# Nanobody variants against the PTS glucose-specific IIABC component

The target was the glucose-specific IIABC component of the PTS system from Enterobacterales.

Target sequence (possibly a single domain): METQQLAALVVHSIGGADNLTKMTYCASRIRMQVRDASLLDRQALEAPEAIRAVLEVETPQCDTEYHLVVGPGNTRSLYQALTALTQK

Starting nanobody, numbered sequentially along the chain: EVQLVESGGGVVQPGGSLRLSCAASGFTFHKYDMSWVRQAPGKGPEWVSWIFSTRDITFYADSVKGRFTISRDNSKNTLYLQMNSLRPEDTALYYCARDNHYYPGFYFDYSSQGTLVTVSS

Structure prediction before any mutation:
Amino acid sequence: METQQLAALVVHSIGGADNLTKMTYCASRIRMQVRDASLLDRQALEAPEAIRAVLEVETPQCDTEYHLVVGPGNTRSLYQALTALTQK
Amino acid sequence: EVQLVESGGGVVQPGGSLRLSCAASGFTFHKYDMSWVRQAPGKGPEWVSWIFSTRDITFYADSVKGRFTISRDNSKNTLYLQMNSLRPEDTALYYCARDNHYYPGFYFDYSSQGTLVTVSS
Repeated sequence: METQQLAALVVHSIGGADNLTKMTYCASRIRMQVRDASLLDRQALEAPEAIRAVLEVETPQCDTEYHLVVGPGNTRSLYQALTALTQK
Repeated sequence: EVQLVESGGGVVQPGGSLRLSCAASGFTFHKYDMSWVRQAPGKGPEWVSWIFSTRDITFYADSVKGRFTISRDNSKNTLYLQMNSLRPEDTALYYCARDNHYYPGFYFDYSSQGTLVTVSS
């Protein structure tokens, strides 16, 4: 699955671009905060082989983040594709 | 002070095995994902394996899948890499690195000095 197709699947699976309130990445993960967590389809997010896990993480600032574990070397390209689909 | 101290490197024949250890101190080990990275002489760093902070969620580079196993013991603040079926191309300096998912960016914020693994007949 190409990176742009994967990004489109992610945006659809989180309930649309408007549900994404914050996004960053680290070495191995795309890190997202969402407006309404009930819109997340975790089964759909984990369906591509490229997304090995979807994790719910509490940050030190007491924010809830949802992490897509994609492994080192894949995060920047997916982040850029997601940014293109979600920024307006 | 964050410290990562690795051990277990050495010289081994092709087909042999080694187990690397990385002892962590100065931070809350179980809150951080960890990786093994290697650097062959004259080449850039190559990510080898990654493990989630508290559970057995792991990734491997394609070049080591099926041969290497990453693990951790959070009660001992220690990260491990079991390397089996070693090949000459696995020869490299191996170091452990802390994956800081609390900050943006594609980098590891702390790493060990490295232990040399040499695979030769």

All structures and binding outcomes were predicted from a computational model of the interface, not measured.

## D99W+Y103T

D99W+Y103T underperformed the starting nanobody in silico. Both mutations lay in the third complementarity-determining region (CDR3), where one replaced an acid with a bulky indole and the other removed an aromatic ring. Neither design was placed reliably on the target, so contacts could not explain the difference.

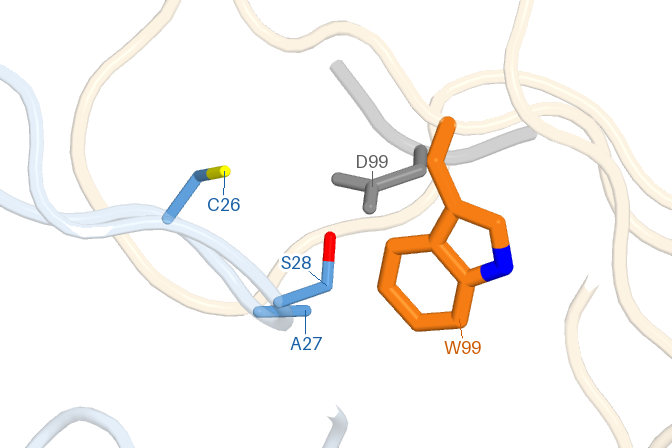
D99W near target Cys26, Ala27 and Ser28, with the old side chain in gray, the new one in orange and target residues in blue. Each close-up shows one of several predicted models, with close polar atoms joined by dashes; the text counts only contacts that most of the models share.

## H101L

H101L left predicted binding essentially unchanged. The binding mode was uncertain with either histidine or the aliphatic leucine at this CDR3 position, and the starting sequence remained the parent.

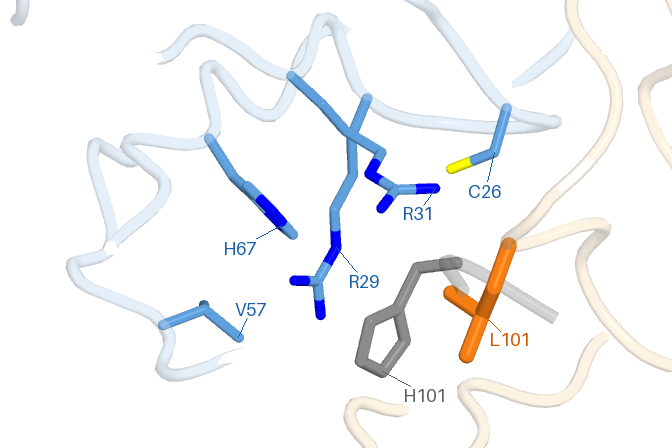
H101L with target Cys26, Arg29, Arg31, Val57 and His67.

## F59E+D99M+G105W

F59E+D99M+G105W was computed to be neutral. It added an acid just after CDR2, removed one from CDR3 and replaced a flexible glycine with tryptophan. No well-defined complex emerged, and the mutations were dropped.

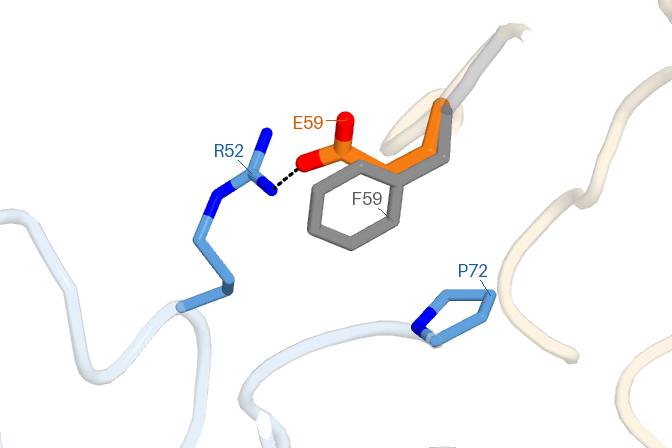
F59E near target Arg52 and Pro72, with the parent superimposed on the variant's pose.

## F106K

With F106K, computed binding stayed about level. The lysine that replaced this CDR3 ring found no consistent partner on the target, and the parent was kept.

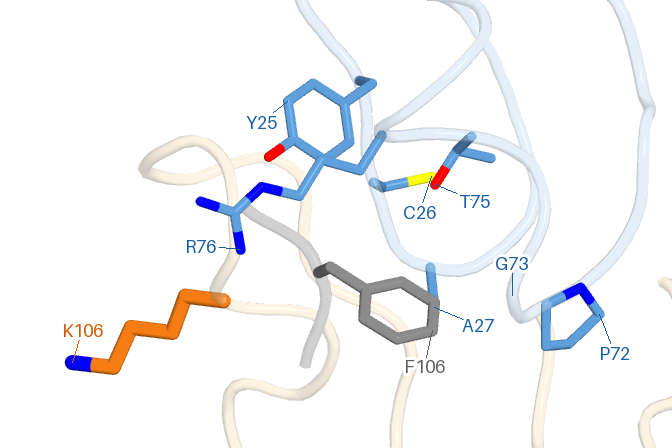
F106K with target residues including Tyr25, Ala27, Pro72 and Arg76.

## H101P

H101P improved predicted binding and became the new parent. In the now defined complex, binder Pro101 rested against target Arg29, and its backbone accepted a hydrogen bond from target Arg31. Because leucine had not helped here, proline's restriction of the loop backbone probably mattered more than simple removal of histidine.

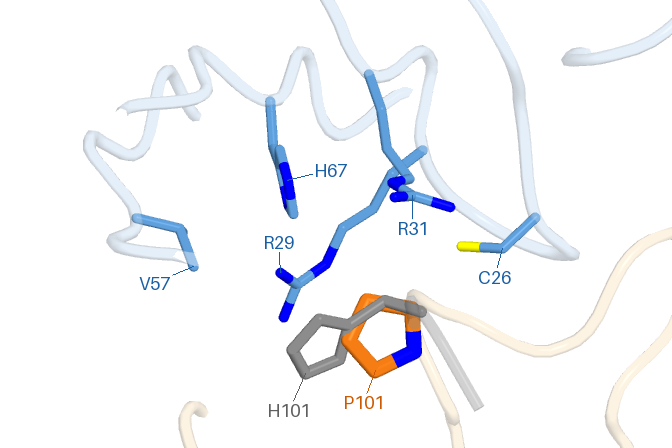
H101P beside target Cys26, Arg29, Arg31, Val57 and His67.

## P101Q+F108V

The P101Q+F108V variant was predicted to bind more weakly. It removed both the proline that met target Arg29 and Arg31 and the binder ring that covered target Ala27 and Pro72, and its placement became uncertain. A looser loop or a smaller nonpolar surface could each have been responsible.

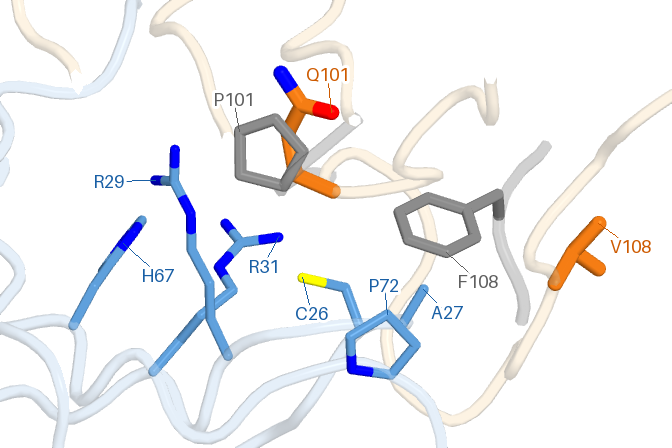
P101Q+F108V with target residues including Ala27, Arg29, Arg31 and Pro72.

## Y102F

Y102F made no appreciable difference in silico and was not retained. Binder Tyr102 lay against target Arg31 and Thr59, and phenylalanine kept both contacts while also reaching Pro60. The hydroxyl therefore appeared dispensable.

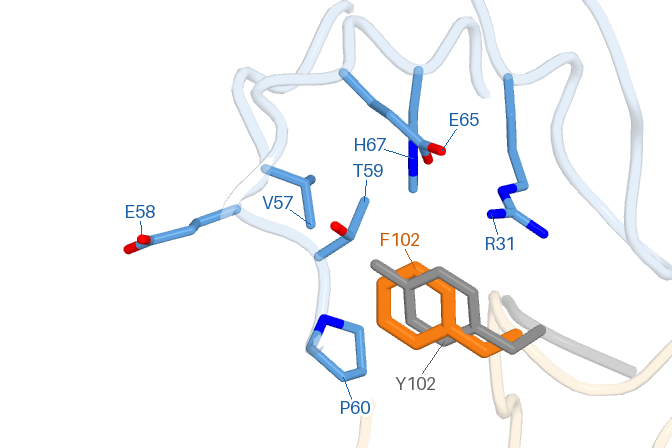
Y102F among target residues including Arg31, Val57, Thr59 and Pro60.

## D99L

Computed binding went down sharply with D99L. Binder Asp99 had formed a hydrogen bond with target Ser28, which the similarly shaped but nonpolar leucine side chain could not supply. The variant had no reliable placement, suggesting that the aspartate also helped organize CDR3 in this parent.

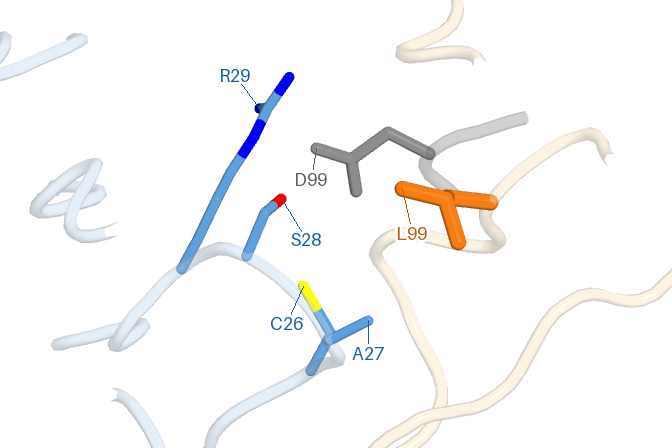
D99L next to target Cys26, Ala27, Ser28 and Arg29.

## D33Y

D33Y was computed to be unfavorable. Asp33, in the binder's CDR1, had formed a salt bridge with target Arg29, whereas with tyrosine the complex was poorly defined. Loss of the charge pair was a likely cause, although the added bulk may have contributed.

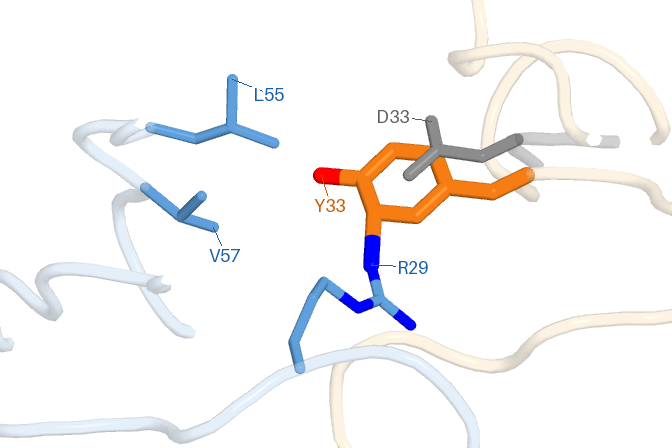
D33Y with target Arg29, Leu55 and Val57.

## Y102F+Y103K+P104D

Y102F+Y103K+P104D outperformed the parent in silico, and all three mutations were carried forward. Binder Pro104 had only grazed target Tyr25, whereas Asp104 lay against target Thr24, hydrogen-bonded to it and formed a salt bridge with Arg31. The binder's ring at 102 shifted from target Arg31 and Thr59 to Val57, Thr59 and Pro60, while position 103 stayed peripheral. The new charge pair offered a plausible explanation, since Y102F alone had been neutral, but no variant isolated it.

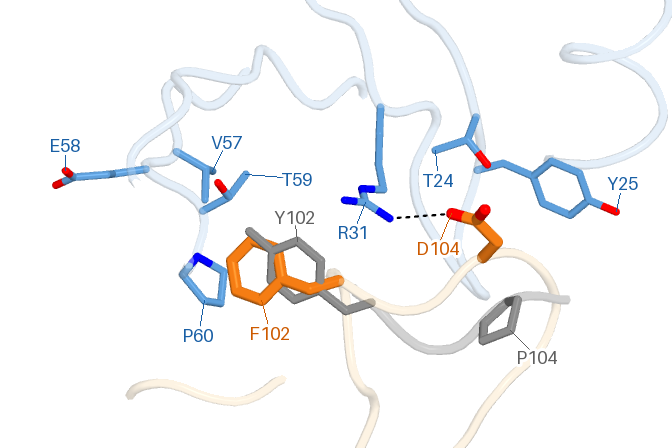
Y102F and P104D with target residues including Thr24, Arg31, Val57, Thr59 and Pro60.

## F59I

F59I was predicted to bind more tightly and was adopted. Binder Phe59 had touched target Arg52, Val70 and Gly71; isoleucine kept only Arg52, while binder Phe106 gained a contact with target Pro72. The smaller hydrophobic side chain may have allowed CDR3 to settle more closely.

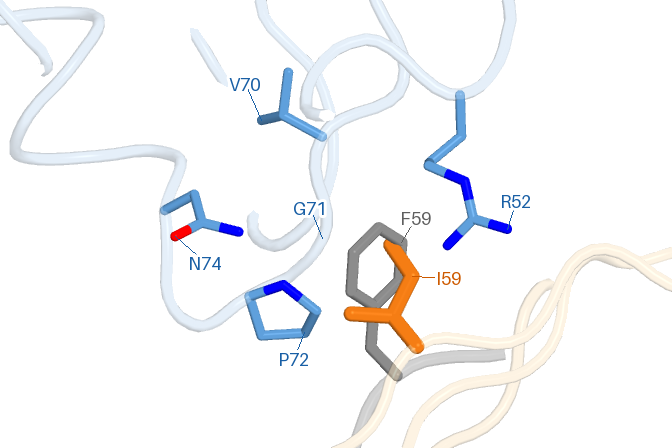
F59I near target Arg52, Val70, Gly71 and Pro72.

## S35D

S35D reduced predicted binding. Either residue at this binder framework position only brushed target Pro72. Elsewhere, binder Trp50 gained a hydrogen bond to target Ser28, and binder Thr58 lost its backbone bond to target Arg52. These changes gave no clear explanation, though a partly buried, unpaired charge may have been costly.

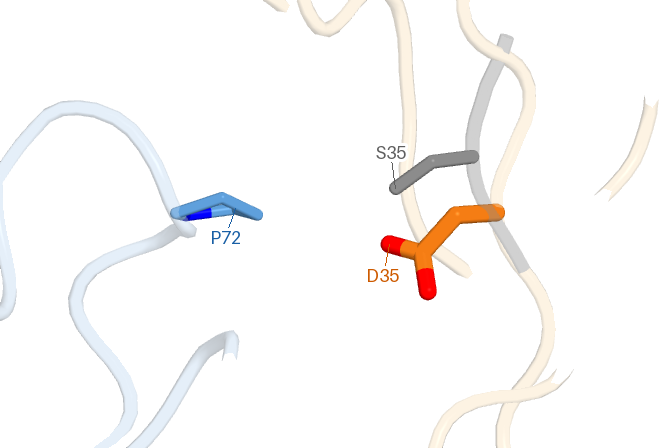
S35D and target Pro72.

## D99Y

D99Y underperformed the parent by a wide margin in silico. The binder lost the aspartate that hydrogen-bonded to target Ser28, along with any well-defined binding mode. As with leucine, the result suggested that this site suited a compact, charged acceptor once the interface had formed.

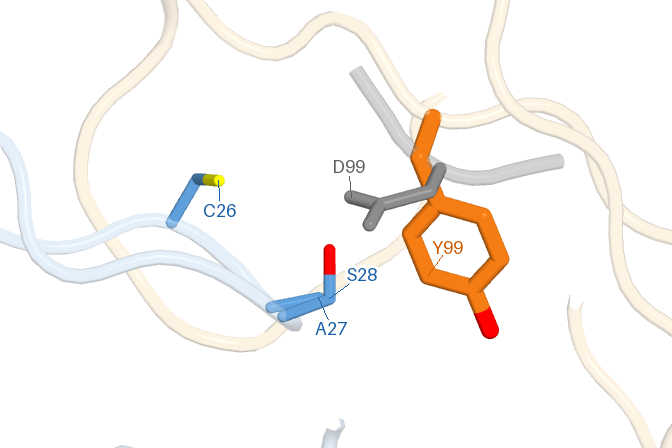
D99Y beside target Cys26, Ala27 and Ser28.

## T58A+G105L

Computed binding went down with T58A+G105L. Binder residue 58 lost its backbone hydrogen bond to target Arg52, and the main-chain bond from binder residue 105 moved from target Tyr25 to Ala27. Binder Phe102 left target Thr59, and binder Phe106 left target Ala27 and Pro72. New contacts from binder Trp50, Phe52 and Asp99 apparently did not compensate. Replacing glycine may have distorted CDR3, but the mutations were not tested separately.

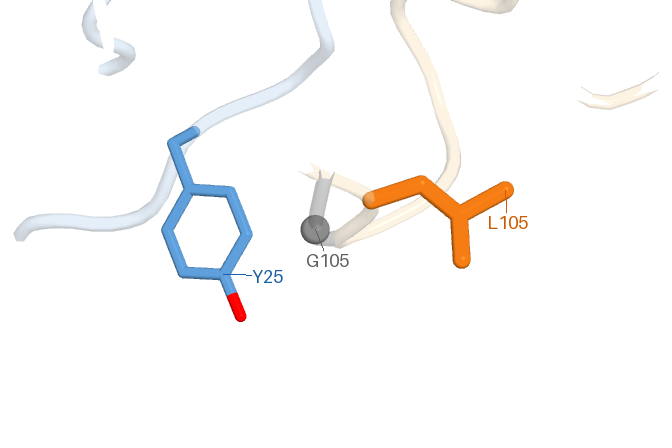
G105L and target Tyr25.

## W50S+F52M

W50S+F52M was computed to be favorable and entered the parent. Binder Trp50 had covered target Ser28, Val69 and Pro72, a surface that serine scarcely reached. Binder Phe52 had touched target Leu55, whereas Met52 lay across Ser28, Arg29 and Val69. Binder Ser53 and Thr54 both gained hydrogen bonds to target Arg29, and Thr54 took over the Leu55 contact.

Removing aromatic bulk may have let CDR2 close around the arginine. The gain came despite binder Asp99 losing its bond to target Ser28 and binder Phe106 withdrawing from target Ala27 and Pro72.

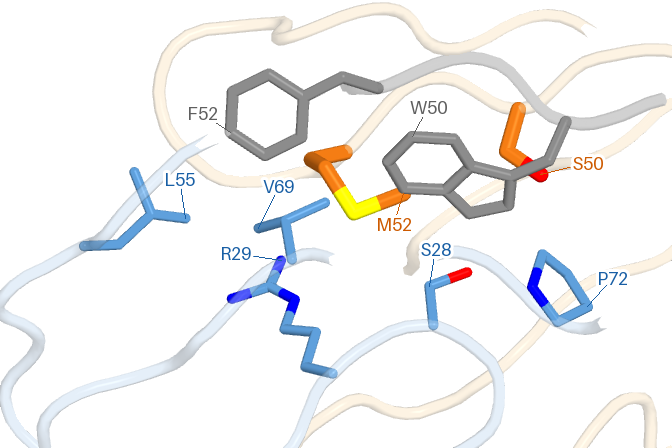
W50S+F52M with target Ser28, Arg29, Leu55, Val69 and Pro72.

## N100D+F108M

Predicted binding improved with N100D+F108M, and both mutations were kept. Direct contacts did not explain the gain: binder residue 100 still only skimmed target Cys26, and Met108 met target Ala27 and Pro72 as phenylalanine had. Binder Phe106, however, returned to those same two residues. A flexible methionine may have made room for it, or the added acid may have suited the arginine-rich target surface.

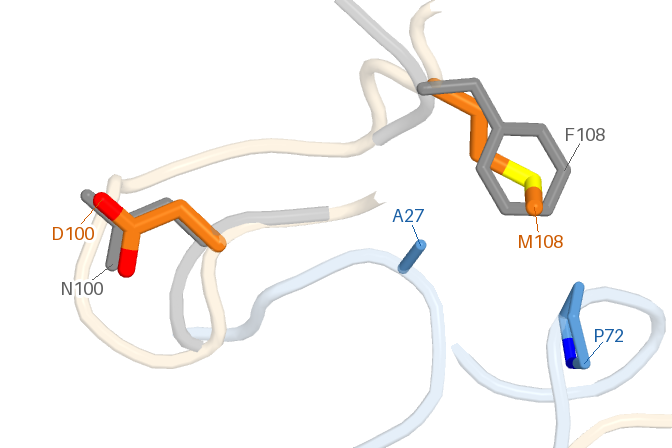
N100D+F108M with target Ala27 and Pro72.

## D33I+I59L+D99S

D33I+I59L+D99S was predicted to bind far more weakly. In the parent, binder Asp33 paired with target Arg29, binder Ile59 touched target Arg52 and Val69, and binder Asp99 hydrogen-bonded to the backbone of target Ala27. The variant could not be placed reliably. Earlier results pointed to the loss of the two aspartates, although an effect of I59L could not be excluded.

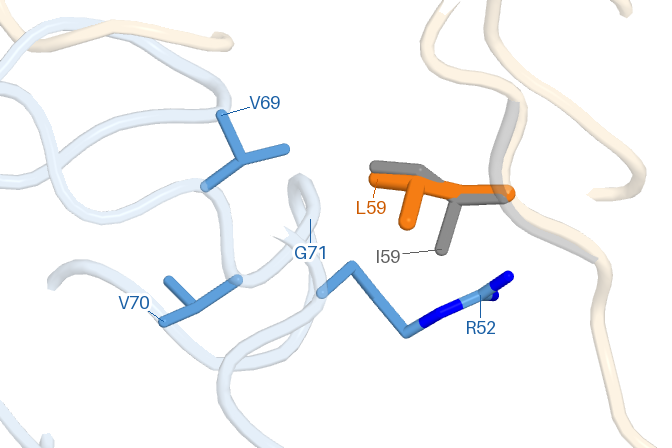
I59L near target Arg52, Val69, Val70 and Gly71, with the variant superimposed on the parent's pose.

## S50G

S50G performed on a par with the parent in silico and was not adopted. Binder Ser50 had only marginal contact with target Ser28 and Pro72, and glycine had no persistent contact, so the serine side chain seemed to contribute little.

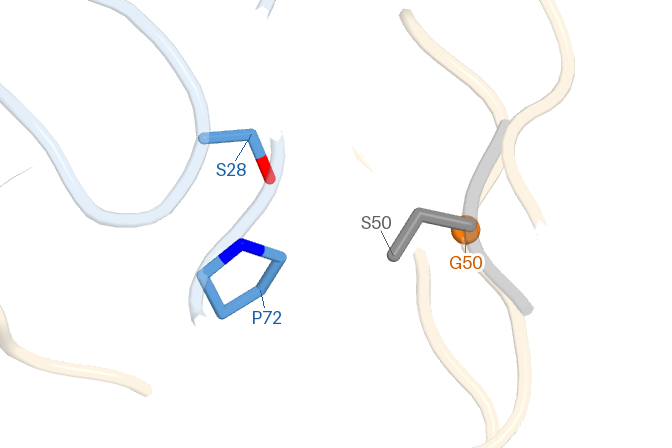
S50G near target Ser28 and Pro72.

## Final design and interface preferences

The best design was W50S+F52M+F59I+N100D+H101P+Y102F+Y103K+P104D+F108M. It far outperformed the starting nanobody in silico, and its interface was predicted with confidence.

Final sequence: EVQLVESGGGVVQPGGSLRLSCAASGFTFHKYDMSWVRQAPGKGPEWVSSIMSTRDITIYADSVKGRFTISRDNSKNTLYLQMNSLRPEDTALYYCARDDPFKDGFYMDYSSQGTLVTVSS

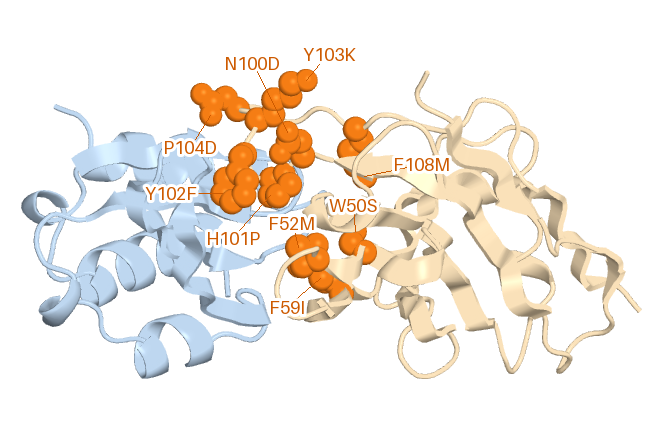
The final complex, with the target in pale blue, the binder in pale orange and side chains that differ from the start as orange spheres.

The predictions favored acidic and polar partners for two target arginines. Arg29 was met by binder Asp33, Ser53 and Thr54, and Arg31 by binder Asp104 and the backbone of Pro101 and Phe102. Binder Asp99 and Gly105 bonded to the target main chain at Ala27 and Tyr25, respectively. Single mutations supported Asp33, Ile59, Asp99 and Pro101 most directly, whereas Met52 and Asp104 were tested only in combinations.

Around this polar core, the predictions favored medium-sized hydrophobic residues: binder Met52 and Ile59 against target Val69, and binder Met108, alongside Phe106, against target Ala27 and Pro72. Either tyrosine or phenylalanine served at binder position 102, and a small residue sufficed at 50 when paired with Met52. They disfavored bulky replacements for Asp33 or Asp99 in the established interface and an acid at position 35. On the weaker evidence of double mutants, they also argued against giving up Pro101 or Gly105.